Mutations in a nanobody against 8-oxo-dGTP diphosphatase

The target, a bacterial 8-oxo-dGTP diphosphatase: MNEHPHYLVAAGLIWRTDGQVLISRRLDSSAHAGCWELPGGKVEEGETVSQALVREIQEELAVVIEAGTEFNRVTHDYGSYTVTLVGLHARFIGGEPQALGVAEWRWIDPAEMLTFTFPPANTRLFEAKWNEQPQ

The starting nanobody, numbered sequentially along the chain: QVQLQESGGGLVQAGGSLRLSCAASGRTSNILAMGWYRQAPGKERELVATILGQWFPLYADSVRGRFTIARDNAKNTVYLQMNSLNPEDTAVYYCNAFRKDPVTGEFYKYWGQGTQVTVSS

Modelled complex:
């Protein structure tokens, strides 16, 4: 039944003071190469999700952030492993982004988010948790 | 290809409320996001709130907890409920939509004409 790995992954919706958010493009050698994503990475033993996000963003992008509240989480089965992706709000504190662990990065207007191609788990983070009534 | 019609702006006293509406007409299939931006005199246009897809709201920090965005998908209409208004909320509010053309795959951005919101002390 649960015979393959399960990873806990932090993903950040990282806000700059002008209201833009940071996205990154996956390295060509990784799963879902060429897709965009909310930056982040695997939570390691002994870390909180917030600590993992802060560490991963520094490692991948050379950016300092302050992690905030969770806005959603999703579990996705890729077949050979499962992932629980935890989305956190975060504030950009400083640093110039550098592509240290990602292929590319971009500050975007968050309203443009769905114009980029994301892996399935990232896309599902943007589904509402509560059932707001359409009017 | 898409027309956006705003309504609901006006003058209100600090602490008061307003509800903005924006109806989309025309080629409204594949709207990826609908929402609101604002521009105060001497400032750049800034995001206020948007709904990604049909359900996922995002808010600027300055309005979180005070404003609520909702979308009526049957009417292609987005609403912005603005509560606890203060003078810093004074701006022209613009409806915005992002759409993907189902034939060409190209993305288009649409703006309304804007509606003035003025909050007096």
């Amino acid at each position: 039944m649960n015979e393959h790995p399960h990873y806990l992954v932090a993903a950040g919706l990282i806000w700059r003071t002008d209201g833009q958010v940071l996205i990154s493009r996956r390295l060509d050698s990784s799963a879902h190469a060429g897709c965009w994503e909310l930056p982040g990475g695997k939570v390691e033993e002994g870390e909180t999700v917030s600590q993992a996000l802060v560490r991963e963003i520094q490692e991948e992008l050379a950016v300092v952030i302050e992690a905030g509240t969770e806005f959603n989480r999703v579990t996705h089965d890729y077949g050979s492993y499962t992932v629980t992706l935890v989305g956190l709000h975060a504030r950009f504190i400083g640093g110039e982004p550098q592509a240290l662990g990602v292929a590319e990065w971009r500050w975007i207007d968050p309203a443009e988010m769905l114009t980029f191609t994301f892996p399935p788990a990232n896309t599902r983070l943007f589904e509402a948790k509560w059932n707001e009534q359409p009017q | 290809q898409v027309q956006l019609q705003e309504s609901g702006g006006g003058l209100v006293q600090a602490g008061g409320s307003l509800r903005l509406s924006c109806a989309a007409s025309g080629r409204t299939s594949n709207i990826l996001a609908m929402g609101w931006y604002r521009q105060a005199p001497g400032k750049e246009r800034e995001l206020v709130a948007t709904i990604l897809g049909q359900w996922f709201p995002l808010y600027a920090d300055s309005v979180r907890g005070r404003f609520t965005i909702a979308r009526d998908n049957a009417k292609n209409t987005v609403y912005l409920q603005m509560n606890s208004l203060n003078p810093e909320d004074t701006a022209v509010y613009y409806c915005n939509a992002f759409r993907k053309d189902p034939v060409t795959g190209e993305f288009y951005k649409y703006w309304g004409q804007g509606t003035q919101v003025t909050v007096s002390s």

All structures and outcomes here came from model predictions, not from experiments.

The first candidate, L32S with L52W, ranked far worse than the starting sequence and had no reliable pose. Leu32 in CDR1 had rested on the target's helical Leu114 and Thr115, and Leu52 in CDR2 on target Ala111, Met113, Leu114 and Phe126. Serine may have offered this largely nonpolar patch too little, or tryptophan too much bulk.

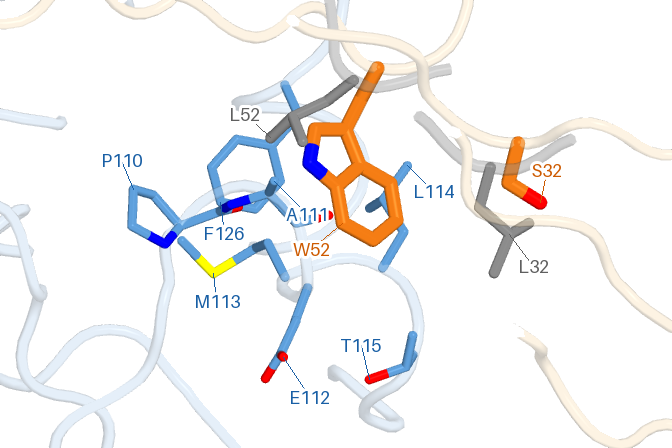
L52W and L32S overlaid on the earlier pose, with old side chains gray, new ones orange, and target residues including Leu114 and Phe126 blue. In every panel, a dashed line is a polar contact in that particular model; a bond that most other predictions lack is treated as absent in the text.

G53R, F56V and F98V together were predicted to impair binding. In a shifted pose, Arg53 only grazed target Leu114, as glycine had. Val56 in CDR2 lost target Phe71, though it kept Phe126, adding a backbone hydrogen bond there and a contact with Lys129. Val98 in CDR3 kept target Ala111 but lost Glu112. The valines probably lacked the reach of the rings, and the parent sequence stayed unchanged.

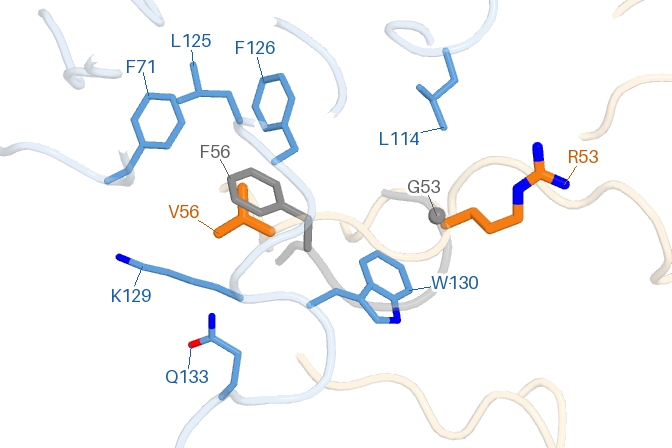
F56V and G53R near target Phe71, Leu114 and Phe126.

The combination of L52M, W55I and F98R was far inferior by the score, and could not be placed with confidence. It traded Leu52 for a more flexible chain, removed the CDR2 ring touching target Ala128, and put a charge where Phe98 had met target Ala111 and Glu112. Any of these could have been responsible.

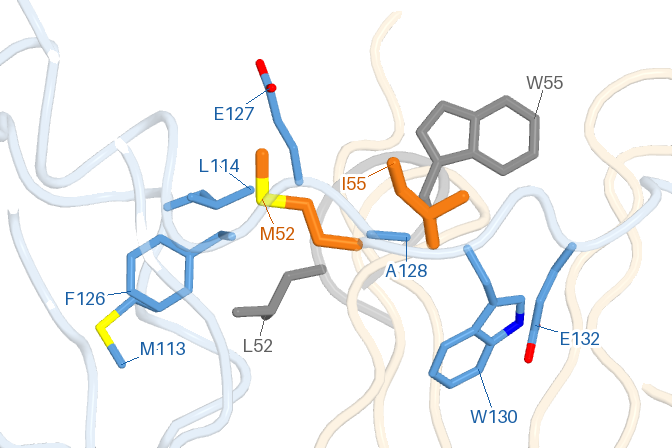
L52M and W55I overlaid on the earlier pose, near target Leu114, Phe126 and Ala128.

Three CDR3 mutations, F98L, P102S and F107H, ranked better and gave a new parent sequence. Leu98 touched target Glu112 and Thr115 instead of Ala111 and Glu112. His107 kept the contact with target Thr115, while Ser102, like the proline, had no consistent partner. The binder's Lys109 now lay against target Glu112 as well as forming its salt bridge. The smaller leucine may have let the loop settle closer, but no mutation was tested alone.

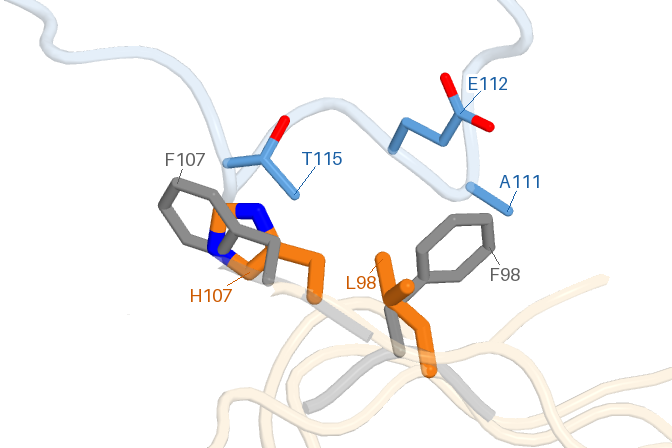
F98L and F107H with target Ala111, Glu112 and Thr115.

With G53L, W55N and R99D, the candidate was predicted to bind far more weakly, and no dependable pose emerged. Gly53 and Trp55 had only brushed target Leu114 and Glu127, respectively, and Arg99 in CDR3 had no regular contact. So little was there to lose that the contacts did not explain the result.

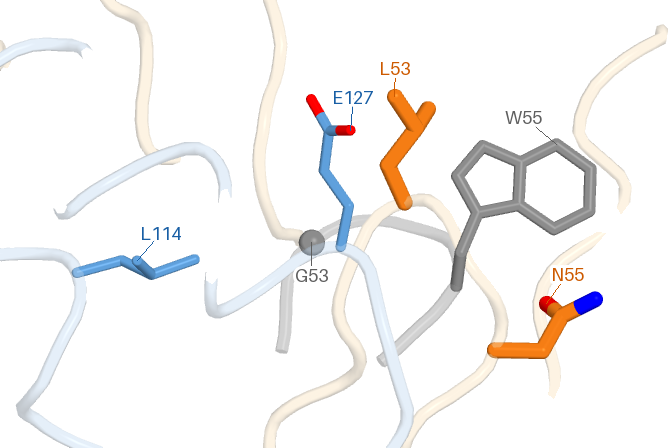
W55N and G53L near target Leu114 and Glu127.

L52Y paired with K109L ranked far worse, leaving the binding mode unresolved. Tyrosine brought a larger, more polar side chain to the hydrophobic patch around target Met113 and Phe126, and leucine could not replace the salt bridge from Lys109 to target Glu112. Either was a plausible cost.

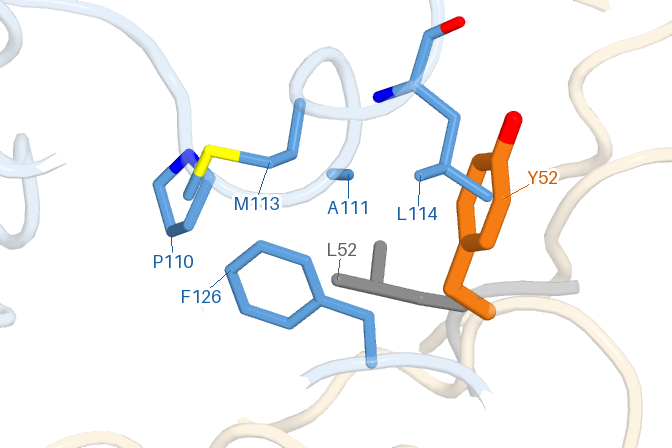
L52Y overlaid on the earlier pose, among target Ala111, Met113, Leu114 and Phe126.

The candidate carrying G53R, Q54E and H107Y was inferior by the score. Arg53 made fuller contact with target Leu114 than glycine had, but the binder's Leu32 lost that same residue. Tyr107 kept target Thr115, and position 54 still had no lasting partner. Arginine may simply have displaced a better hydrophobic contact.

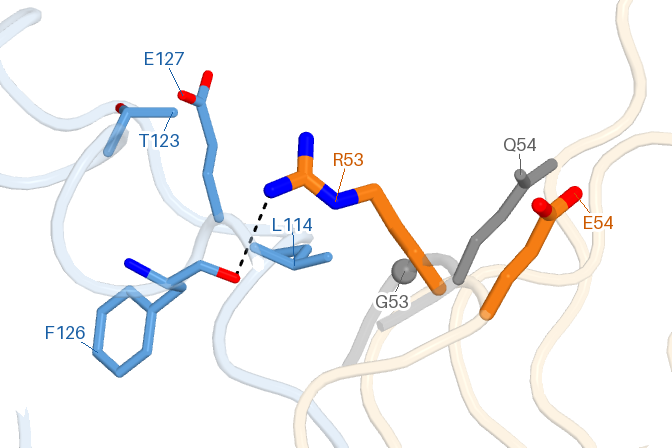
G53R and Q54E near target Leu114, Phe126 and Glu127.

L32D and L52F were predicted to impair binding severely, with no trustworthy pose. Both leucines had touched target Leu114. A carboxylate is costly to bury against such a side chain, and a rigid ring may not have fitted the space Leu52 occupied.

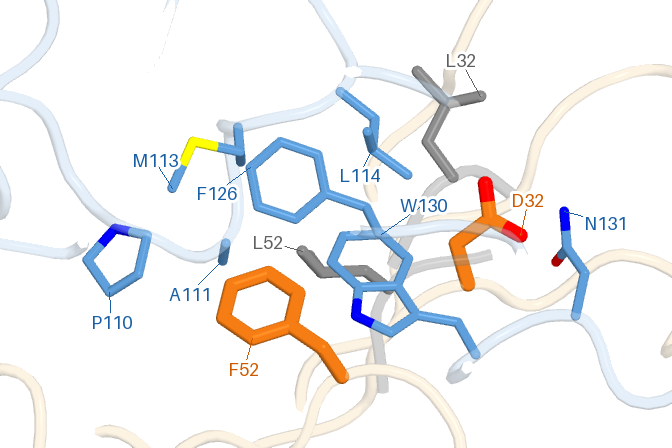
L52F and L32D near target Met113, Leu114 and Phe126.

Next came L32F, L58E and K109N, which ranked far worse and yielded no convincing complex. They enlarged the residue against target Leu114, placed a charge where Leu58 in CDR2 had skimmed target Leu13, Trp15 and Pro110, and removed the salt bridge to target Glu112. The effects could not be separated.

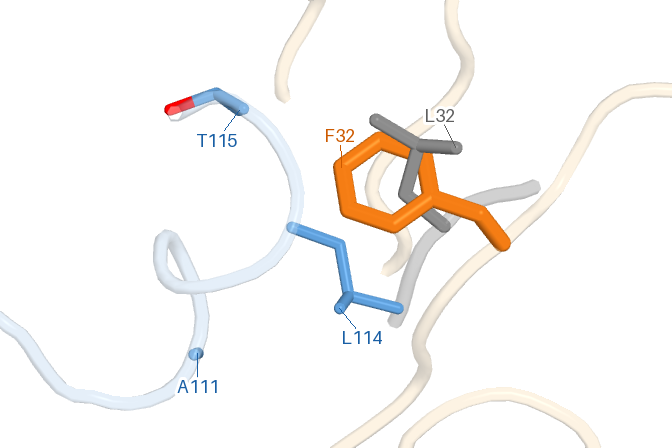
L32F overlaid on the earlier pose, beside target Ala111, Leu114 and Thr115.

A33F with T50I was predicted to bind much more weakly, and its placement was uncertain. Ala33 in CDR1 and Thr50 in CDR2 had both sat against Ala111 in a target loop. Small residues meeting an alanine imply a close approach, probably with little room for larger ones.

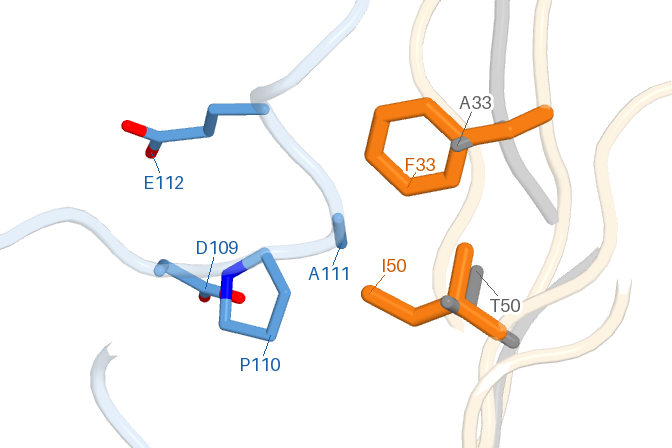
A33F and T50I overlaid on the earlier pose, near target Pro110 and Ala111.

By the score, L52D with L98V was far inferior, and it lacked a credible pose. Aspartate put a charge into the nonpolar site of Leu52, while valine shortened the side chain that had reached target Glu112 and Thr115. Burying the charge seemed the likelier penalty.

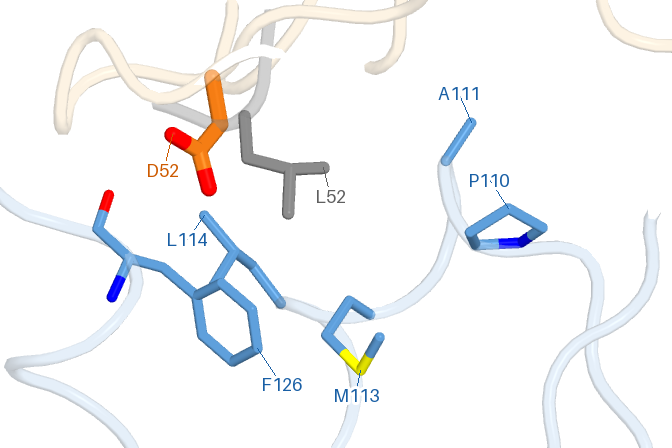
L52D overlaid on the earlier pose, among target Met113, Leu114 and Phe126.

G53L and P57K, both in CDR2, were predicted to improve binding, and this candidate became the parent sequence. Where glycine had scarcely reached target Leu114, Leu53 lay against Leu114, Phe126 and Glu127. Lys57 lightly touched target Gln135, whereas proline had had no steady partner. Framework Leu47 gained target Ala111 and Phe56 gained target Leu13, while Ala33, Leu52 and Leu98 lost target Ala111, Leu114 and Glu112, respectively. G53L had fared badly in an earlier combination that retained Pro57, so removing the proline may have helped the loop present the leucine.

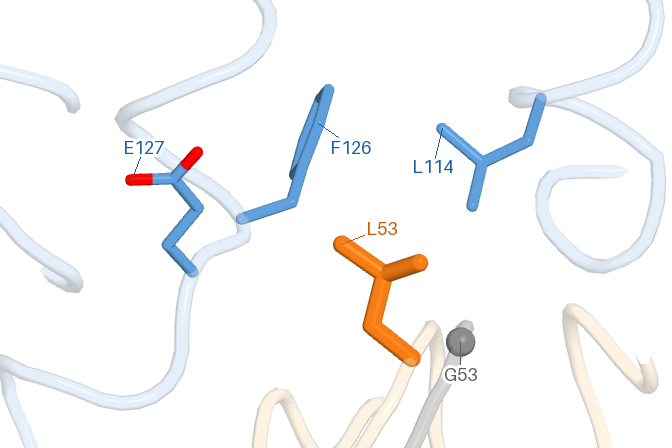
G53L with target Leu114, Phe126 and Glu127.

L53G, W55Y and L98F ranked worse. Gly53 gave up target Phe126 and Glu127 and kept only a trace of Leu114, and Tyr55 grazed target Glu127 where tryptophan had rested on Ala128. Phe98 moved back from target Thr115 to Ala111 and Glu112. Gains elsewhere, including a hydrogen bond from His107 to the backbone of target Thr115, apparently did not compensate.

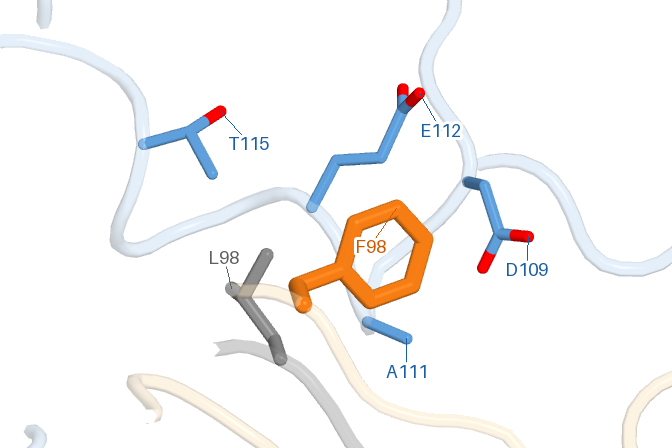
L98F near target Ala111, Glu112 and Thr115.

The set W55L, L98I and H107N was predicted to weaken binding greatly, and gave no reliable pose. Besides removing the ring on target Ala128, it altered two residues lying against target Thr115. Isoleucine's earlier branch point or the loss of the histidine ring may have spoiled that fit.

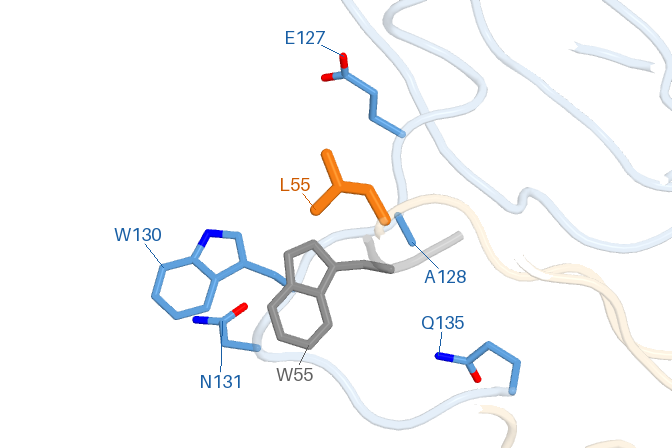
W55L near target Glu127, Ala128 and Trp130.

F56L with Y59Q, also in CDR2, ranked far worse and could not be confidently positioned. Phe56 had bridged target Leu13 and Phe71, both in strands, and helical Phe126, whereas Tyr59 had only skimmed target Trp15. As with valine earlier, the loss of the ring at position 56 was the stronger suspect.

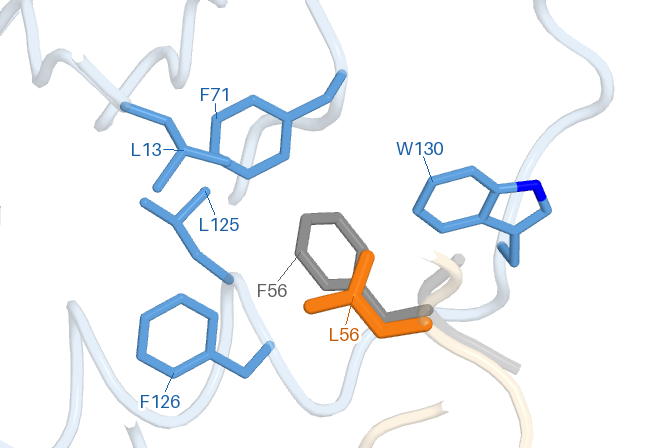
F56L near target Leu13, Phe71 and Phe126.

The pair L53I and K57P was far inferior by the score, with no well-defined pose. It reshaped the side chain against target Leu114, Phe126 and Glu127, and exchanged a faint contact with target Gln135 for a backbone constraint. A bulky residue at 53 may have been incompatible with Pro57, though isoleucine itself could have been at fault.

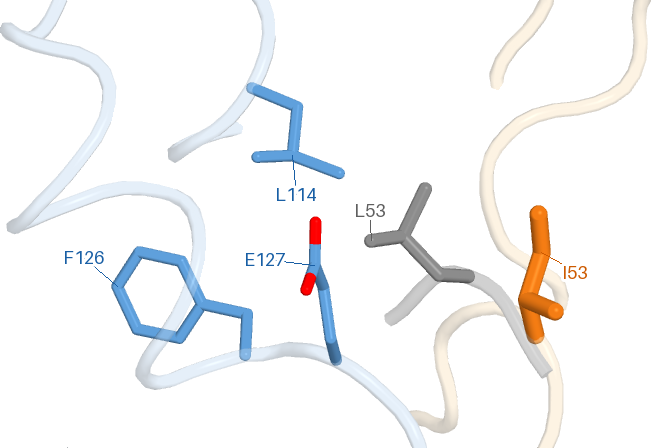
L53I overlaid on the earlier pose, beside target Leu114, Phe126 and Glu127.

With Q54E, W55N and R99D, the candidate was predicted to bind more tightly, and it replaced the parent sequence. Asn55 brushed target Trp130 and Asn131 instead of resting on Ala128, and positions 54 and 99 remained without stable partners, so the contacts did not explain the gain. W55N and R99D had ranked far worse alongside Leu53 before, when Gln54 and Pro57 were present, which showed how much the surrounding sequence mattered.

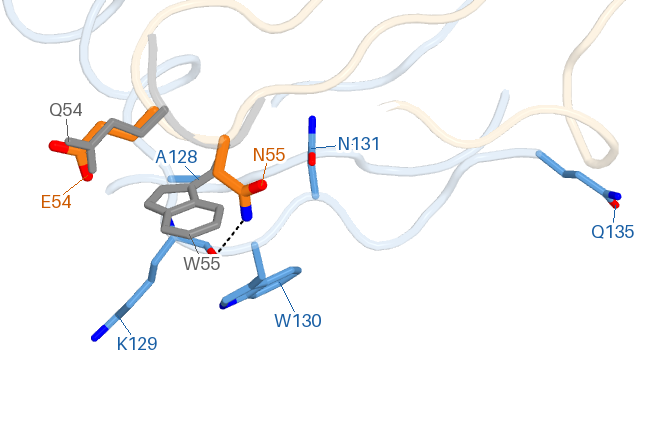
W55N and Q54E near target Ala128, Trp130 and Asn131.

That candidate was the best overall, ranking far better than the start with a confidently predicted interface. It carried G53L, Q54E, W55N, P57K, F98L, R99D, P102S and F107H.

Its sequence: QVQLQESGGGLVQAGGSLRLSCAASGRTSNILAMGWYRQAPGKERELVATILLENFKLYADSVRGRFTIARDNAKNTVYLQMNSLNPEDTAVYYCNALDKDSVTGEHYKYWGQGTQVTVSS

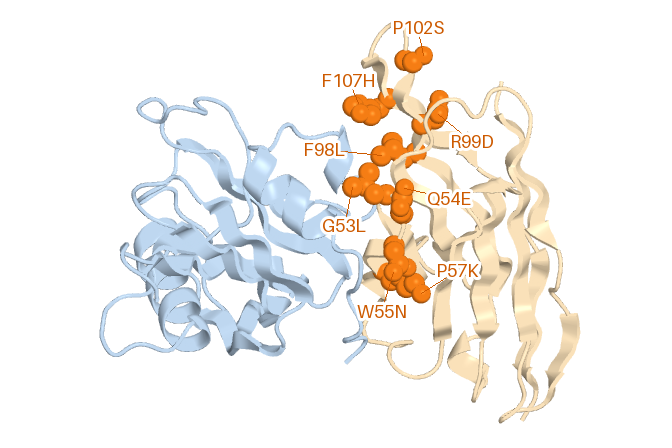
The final complex, with the target pale blue, the binder pale orange and the mutated side chains as orange spheres.

The predictions favored a hydrophobic center, with binder leucines at 32, 52 and 53 covering target Ala111, Met113, Leu114 and Phe126, and an aromatic Phe56 spanning target Phe71 and Phe126. Around it, the binder's Leu47 and Thr50 met target Ala111, Leu58 met target Trp15, and Leu98 and His107 met target Thr115. Framework Tyr37 hydrogen-bonded to target Asp109, and the positive Lys109 paired with target Glu112. Binder positions 54, 55 and 99 accepted polar or acidic residues in the final background.

The predictions disfavored replacing Leu32 or Leu52, enlarging Ala33 and Thr50, shrinking Phe56, removing the charge at binder position 109, putting arginine at 53, and combining a bulky residue at 53 with Pro57. Because every candidate carried several mutations, each of these preferences remained an inference.